Nanobody mutations against a HEAT repeat protein

The target is a HEAT repeat domain-containing protein from Candidatus Yanofskybacteria, and the sequence used here may be a single domain of it.

Target sequence: MTTPERISQKSKIGNEIPLTDRNLIQSELIKEFCRIMEISDPQEMQVCAIDWIGKYADNIDQLDTHLTKEYLRLVESGASQELRLNALKKIQNQLAELDKLYG

The starting nanobody: QVQLVESGGGLVQPGGSLRLSCAASGIISDIISMGWYRQAPGKQRELVARSLGEDYPIYADSVKGRFTISRDNDKSTVYLQMNSLKPEDTAVYYCNILLRNPRTGGYSSSWGQGTQVTVSS

A model of the two together, with the target as the first chain:
Amino acid sequence: MTTPERISQKSKIGNEIPLTDRNLIQSELIKEFCRIMEISDPQEMQVCAIDWIGKYADNIDQLDTHLTKEYLRLVESGASQELRLNALKKIQNQLAELDKLYG
Amino acid sequence: QVQLVESGGGLVQPGGSLRLSCAASGIISDIISMGWYRQAPGKQRELVARSLGEDYPIYADSVKGRFTISRDNDKSTVYLQMNSLKPEDTAVYYCNILLRNPRTGGYSSSWGQGTQVTVSS
Repeated sequence: MTTPERISQKSKIGNEIPLTDRNLIQSELIKEFCRIMEISDPQEMQVCAIDWIGKYADNIDQLDTHLTKEYLRLVESGASQELRLNALKKIQNQLAELDKLYG
Repeated sequence: QVQLVESGGGLVQPGGSLRLSCAASGIISDIISMGWYRQAPGKQRELVARSLGEDYPIYADSVKGRFTISRDNDKSTVYLQMNSLKPEDTAVYYCNILLRNPRTGGYSSSWGQGTQVTVSS
């Protein structure tokens, strides 16, 4: 499955939804990521994180795609749990800063 | 309340093929993604492939070009077509599904019991 439809949906969301509604949608997506990071089982947490990043990260305005690509690259290469967790924490930190702009 | 039934494992020679299946049953309206993981003796369980619906499968580098994940949403079933098998692919393969809890909106995953794949000459 290619990414054209997902990219098209992101563009339509960003272009057609009022800024206030868009901010609420993005803030809720960020809160979902924060809940995922609180899952106590690291394997389950990372199953959820992979899904969130693949589906929703491109819907977050100004999120640095280098951070999400780095995480996915670490996952695909079979990197250690420590490296994968550190990459997720970088994403979490940036999302927290971005949520201040949307809230 | 969701049960996973895995099948399709077995013993094959190097270069051979297998197709794994994992059918989810029970309360399945909240399944949002499905994938395959594997665990060899003495090693940590690792991602093999994950289907995020139709848009973006994710594969471990070690299986890219050889394995294909596919999904039949009507049957709540995920498949793993495994071609050009190598001894390094020997492992127990686990199906995983991601669920959304309808009461809380939270996420959790459910694991199958595993199916053995052995690649040996």

The site is mostly helical, with charged target residues such as E32, E44, D51, K55 and E76 among nonpolar ones such as V47, I50 and L72. Both chains are numbered sequentially, without an antibody numbering scheme. Every structure and outcome here is computed, and nothing is measured. Each variant is made from, and compared with, the baseline, meaning the best design so far.

1. How does the S33T variant compare with the baseline in predicted affinity? It falls far short. Binder S33, in CDR1, hydrogen-bonds to target D51, but with threonine there the complex cannot be modelled reliably. The hydroxyl survives, so the added methyl group may crowd the site or turn the hydroxyl away.

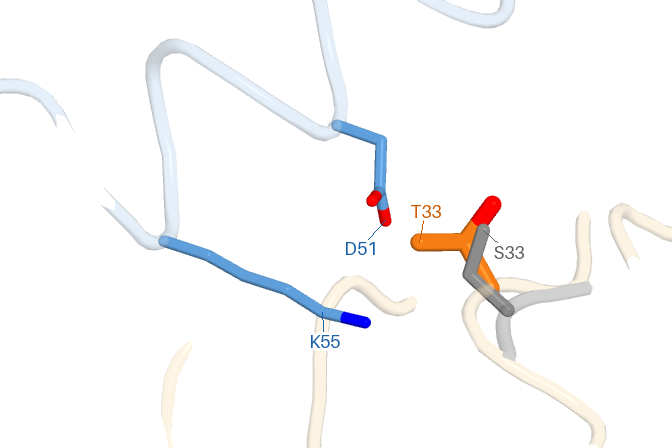
S33T laid onto the baseline pose near target D51 and K55, with the old side chain gray, the new one orange and target residues blue. Each close-up shows one of several predicted models, with close polar atoms joined by dashes; a bond that most other predictions lack is treated as absent in the text.

2. Is the D55G variant predicted to bind less well than the baseline? No, it is predicted to bind better, and D55G is carried forward. Neither residue at this CDR2 position touches the target steadily, and binder L52 even loses its contact with target D51, so contacts do not explain the gain. Glycine may ease a turn in the loop, or shedding a negative charge may suit an acidic site.

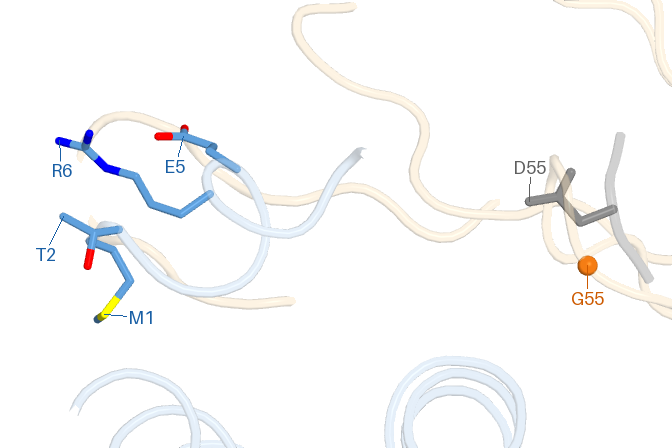
D55G, with target M1, T2, E5 and R6.

3. If we make I58A, do we lose predicted affinity? Yes, it falls sharply. Binder I58, in CDR2, only brushes target I50, L72, V75 and E76, yet the alanine variant has no dependable bound position. The larger side chain may fill space beside this largely nonpolar patch or support its own loop.

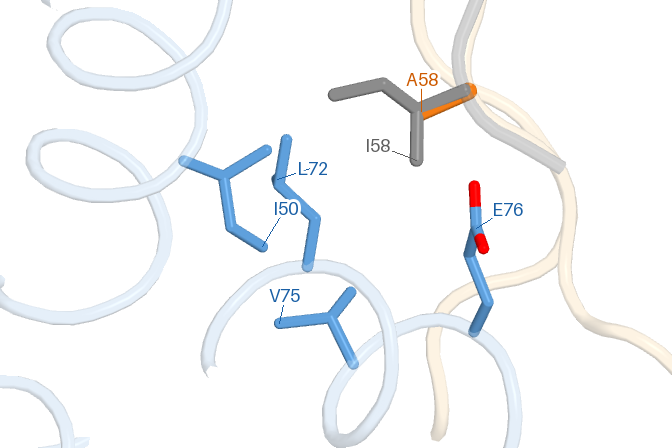
I58A laid onto the baseline pose, with target I50, L72, V75 and E76.

4. Would the I32L variant bind more weakly than the baseline, or more strongly? More strongly, by prediction, and I32L joins D55G in the baseline. Both residues at this CDR1 position hydrogen-bond to target K55 through the backbone. That unchanged contact cannot explain the gain, though leucine may fit the loop more comfortably.

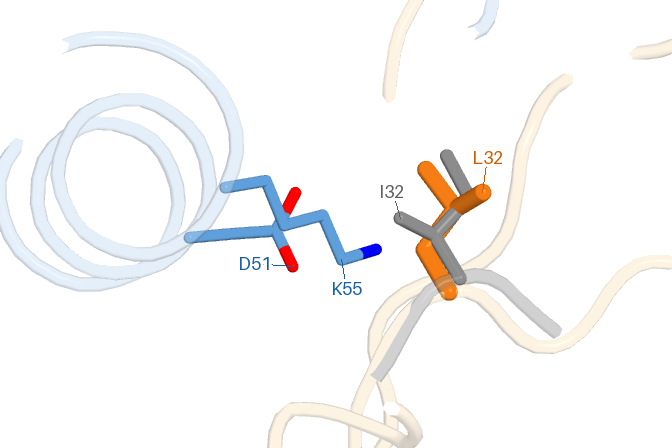
I32L, with target D51 and K55.

5. Where does the G106W variant stand against the baseline? Its predicted affinity is far lower. Binder G106, in CDR3, has no lasting contact with the target, and tryptophan leaves the binding mode uncertain. With no contact to lose, a plausible cause is that the loop needs glycine's flexibility to place the neighboring Y107.

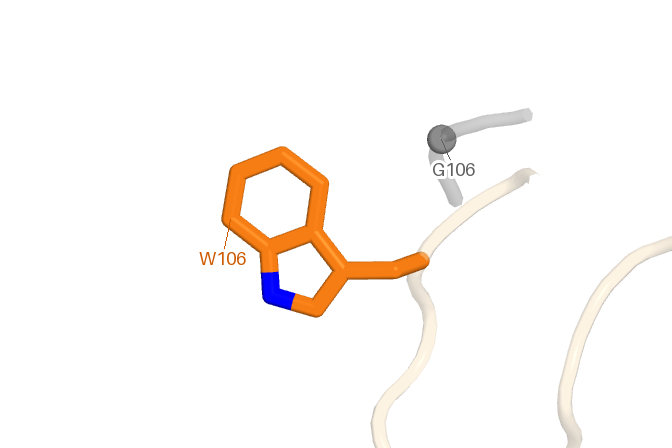
G106W laid onto the baseline pose, with no target residue close enough to be drawn.

6. Is the S109T variant expected to bind less well than the baseline? Yes, much less well. Binder S109, in CDR3, hydrogen-bonds to target E44, whereas the threonine variant finds no convincing position on the target. A branched side chain may hinder the hydroxyl's approach to the carboxylate.

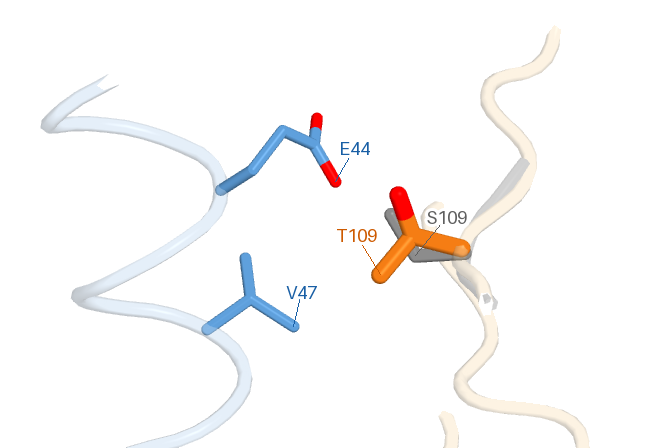
S109T laid onto the baseline pose, with target E44 and V47.

7. If we make S33T again, now alongside D55G and I32L, do we lose predicted affinity? Yes, by a wide margin. Serine still hydrogen-bonds to target D51 in this baseline, and threonine again gives no trustworthy complex. Changing the adjacent binder residue has apparently not made the methyl group acceptable.

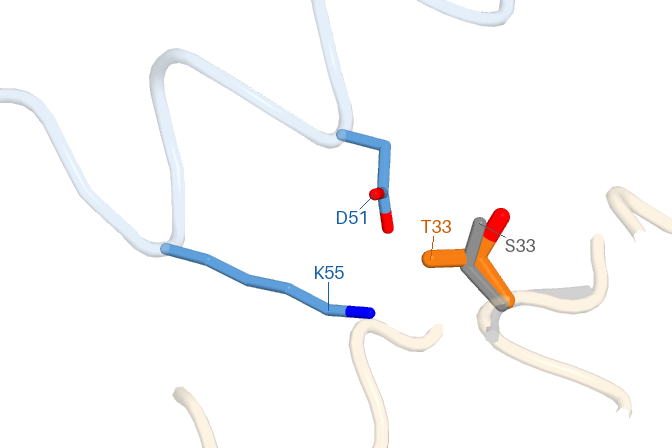
S33T laid onto the updated baseline pose, with target D51 and K55.

8. Would a variant with Y59S and L98P bind more weakly than the baseline, or more strongly? The prediction is stronger binding, and both mutations are kept. In CDR2, Y59 only grazes target E76, while S59 forms a backbone hydrogen bond to it. In CDR3, L98 rests against target V47, C48 and D51, and P98 retains V47 and D51. Elsewhere, binder S33 gains a hydrogen bond to target K55, and framework residues Y37 and L47 settle against target V47 and V75, respectively. Binder L32 loses its backbone bond to K55, and binder D61 its packing against E76. The smaller side chains may let the surfaces sit closer, and proline may stiffen CDR3, but neither mutation can be credited alone.

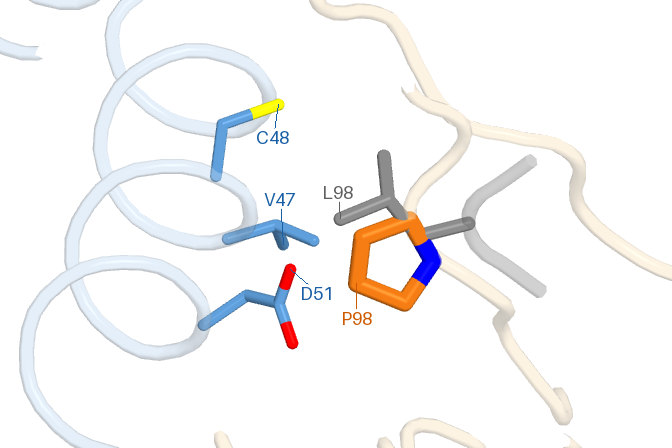
L98P, with target V47, C48 and D51.

9. How does the P98K variant compare with the baseline? It is predicted to bind far more weakly. Binder P98 lies against target V47 and D51, and with lysine no reliable arrangement emerges. Although lysine could in principle pair with D51, a position that accepts leucine and proline probably favors a nonpolar residue.

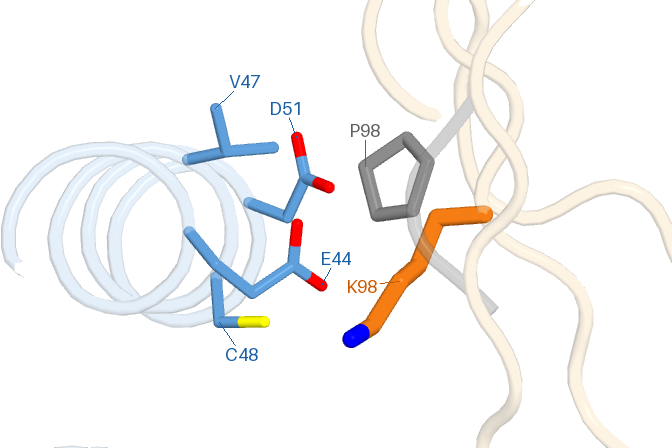
P98K, with target E44, V47, C48 and D51.

10. Is a variant with L52H and S59K predicted to bind less well than the baseline? Yes, far less well. In CDR2, L52 nestles against target I50, G54 and L72, and the more polar histidine gives up L72. Binder K59 makes only glancing contact with target E76, despite their opposite charges, and the backbone hydrogen bond is gone. Binder S33 also loses its bond to target K55. Either mutation, or both, could be responsible.

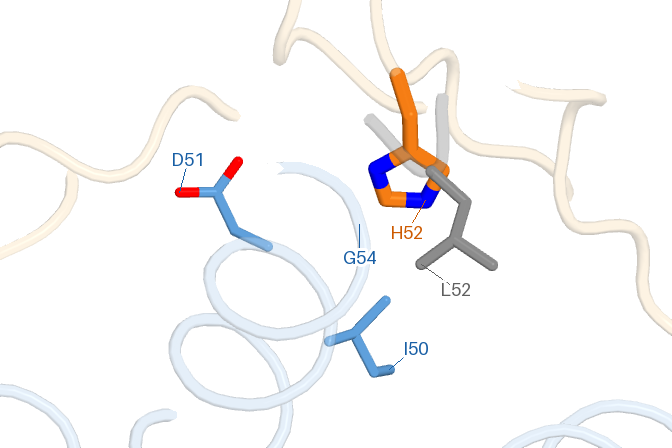
L52H, with the old binder laid onto the new pose, near target I50, D51 and G54.

11. If we make Y107R, do we lose predicted affinity? Yes, a great deal. Binder Y107, in CDR3, lies against target E32, I36 and C48, while the arginine variant cannot be placed with any certainty. A possible salt bridge to E32 seems a poor substitute for a flat ring covering nonpolar surface.

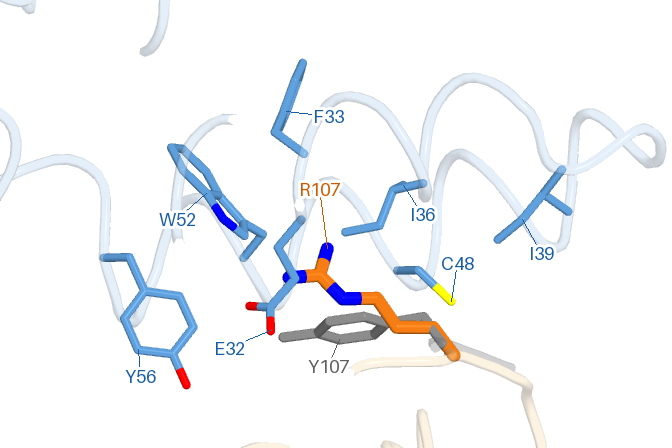
Y107R laid onto the baseline pose, with target residues including E32, I36, C48 and W52.

12. Would a variant with S33G and G53T bind more weakly than the baseline, or more strongly? Much more weakly, according to the prediction. Binder S33 hydrogen-bonds to target D51 and K55, and G53, in CDR2, just reaches target G54. The variant has no well-defined binding mode. Glycine removes the hydroxyl at 33 and threonine adds bulk at 53, but their effects cannot be separated.

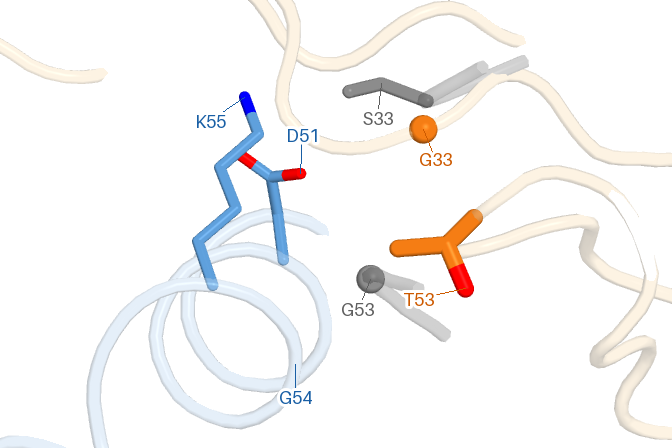
S33G and G53T laid onto the baseline pose, with target D51, G54 and K55.

13. How does the D30N variant measure up to the baseline? Its computed affinity is far lower. In CDR1, D30 lightly touches target K55, whereas N30 has no consistent contact. The nanobody shifts, and binder S33, R50 and Y107 lose contact with target K55, I50 and E32, respectively. Since the two side chains are similar in size, aspartate's attraction to K55 may help hold the orientation.

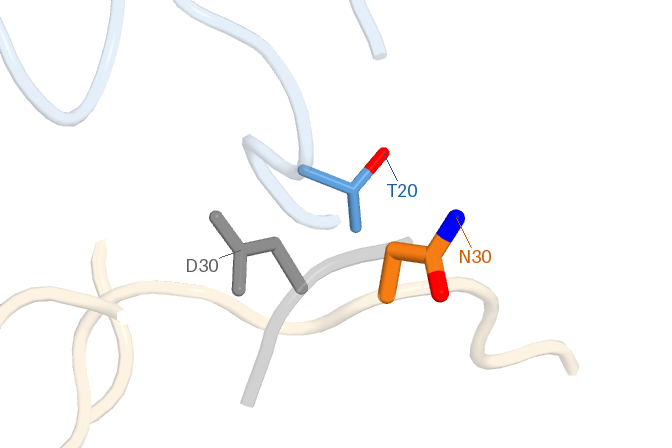
D30N, with the old binder laid onto the new pose, near target T20.

14. Is the P98D variant expected to bind less well than the baseline? Yes, by a long way. Proline's contacts with target V47 and D51 give way to an uncertain complex. Aspartate may be repelled by D51, but lysine also fares badly here, so burying either charge beside V47 is the likelier shared problem.

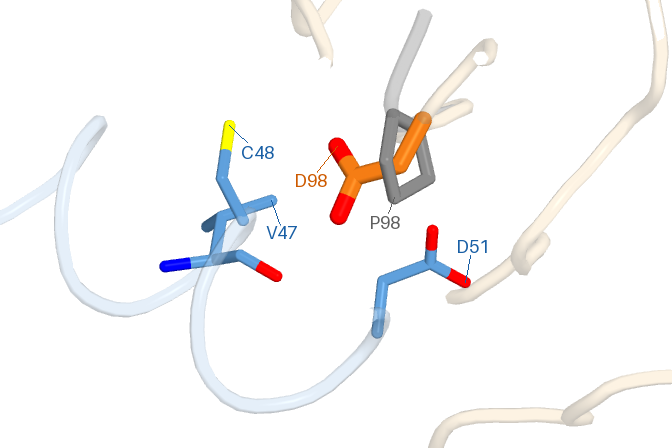
P98D laid onto the baseline pose, with target V47, C48 and D51.

15. If we make S33Y, do we lose predicted affinity? Yes, it drops steeply. Serine bridges target D51 and K55, and tyrosine yields no credible bound arrangement. Like threonine, it offers a hydroxyl on a larger side chain, which suggests that this spot has room only for a very small polar group.

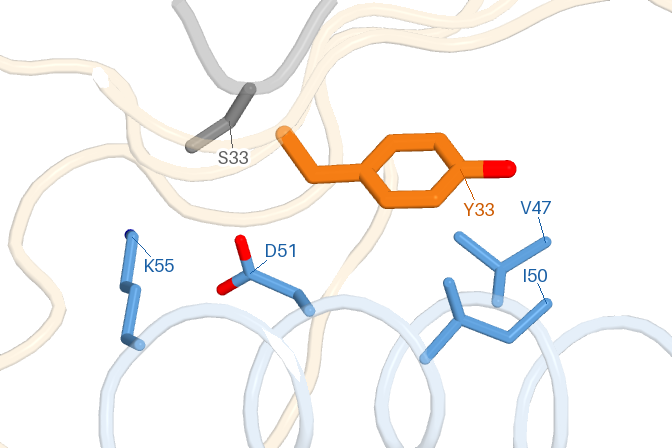
S33Y laid onto the baseline pose, with target V47, I50, D51 and K55.

16. Would a variant with Y107R and S109N bind more weakly than the baseline, or more strongly? Far more weakly, by prediction. Binder Y107 covers target E32, I36 and C48, and S109 hydrogen-bonds to target E44 through both backbone and side chain. With both replaced, the binding mode is unresolved. Y107R is already very damaging alone, so we learn only that S109N does not rescue it.

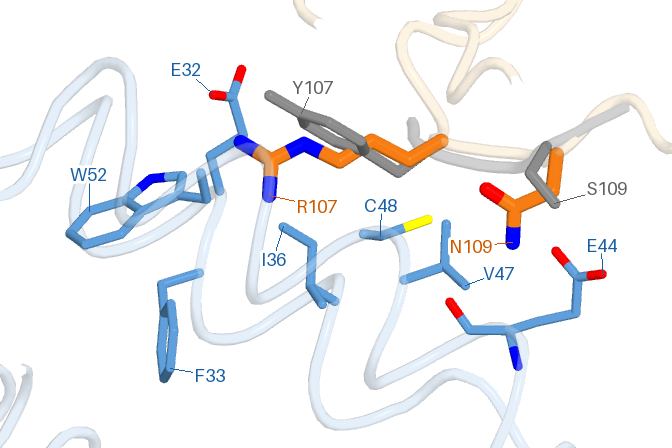
Y107R and S109N laid onto the baseline pose, with target residues including E32, I36, E44 and C48.

17. How does the R50K variant compare with the baseline? It falls well behind in predicted affinity. Binder R50, in CDR2, leans on target I50, and the lysine variant cannot be positioned dependably. The charge is unchanged, so arginine's reach or its flat guanidinium group may be what matters.

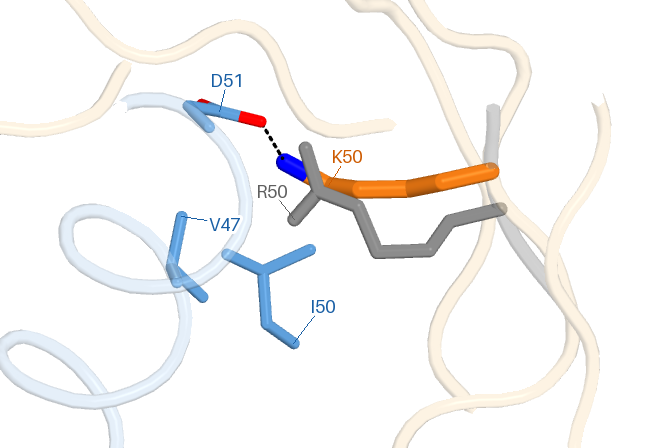
R50K, with target V47, I50 and D51.

18. Is the N96R variant predicted to bind less well than the baseline? Yes, much less well. Binder N96, at the base of CDR3, only skims target V47, and arginine leaves no reliable model of the complex. That faint contact explains little, but a long, charged side chain may not fit where binder Y37, P98 and W111 gather around V47.

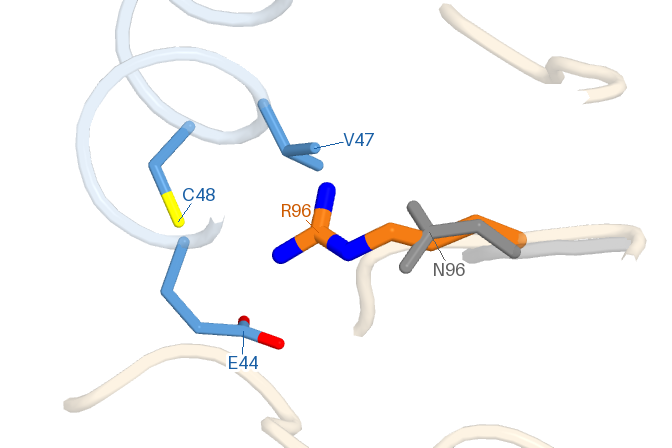
N96R laid onto the baseline pose, with target E44, V47 and C48.

The best design overall is the variant from question 8, carrying I32L, D55G, Y59S and L98P. It is predicted to bind far better than the starting nanobody, with a confidently modelled interface.

Its sequence: QVQLVESGGGLVQPGGSLRLSCAASGIISDILSMGWYRQAPGKQRELVARSLGEGYPISADSVKGRFTISRDNDKSTVYLQMNSLKPEDTAVYYCNIPLRNPRTGGYSSSWGQGTQVTVSS

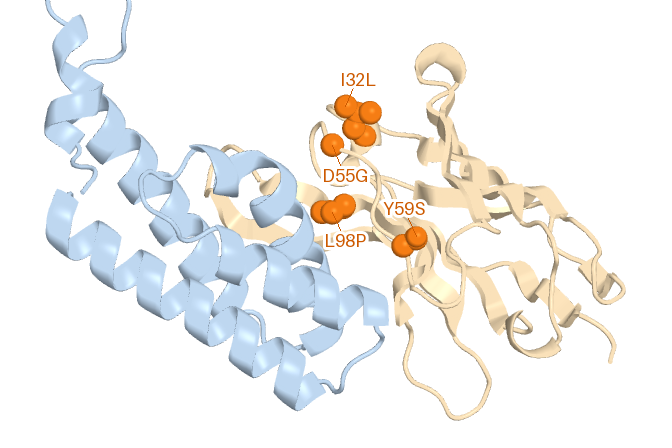
The whole final complex, with the target pale blue, the binder pale orange and the side chains that differ from the start as orange spheres.

The predictions favor close coverage of the target's nonpolar surface. Binder Y37, P98 and W111 surround target V47, and position 98 suits proline or leucine. Binder R50 and L52 cover target I50, with L52 also reaching L72, while binder L47 meets target V75. An aromatic ring is favored at binder position 107, over target I36 and C48, and isoleucine is preferred to alanine at 58.

For polar contacts, the predictions favor small serines: binder S33 for target D51 and K55, and S109 for target E44. The backbone of binder S59 bonds to target E76, and a negative charge is preferred at binder position 30, near target K55. Binder D61, K64 and R100 form modelled salt bridges with target R73, E76 and E32, respectively, though no variant tests them. Away from the contacts, leucine is favored at binder position 32 and glycine at 55 and 106.

The changes to avoid, by these predictions, are extra bulk at binder positions 33 and 109, either charge at 98, arginine at 96 or 107, and lysine at 50. Although the site is acidic, no variant that adds a positive charge improves predicted binding.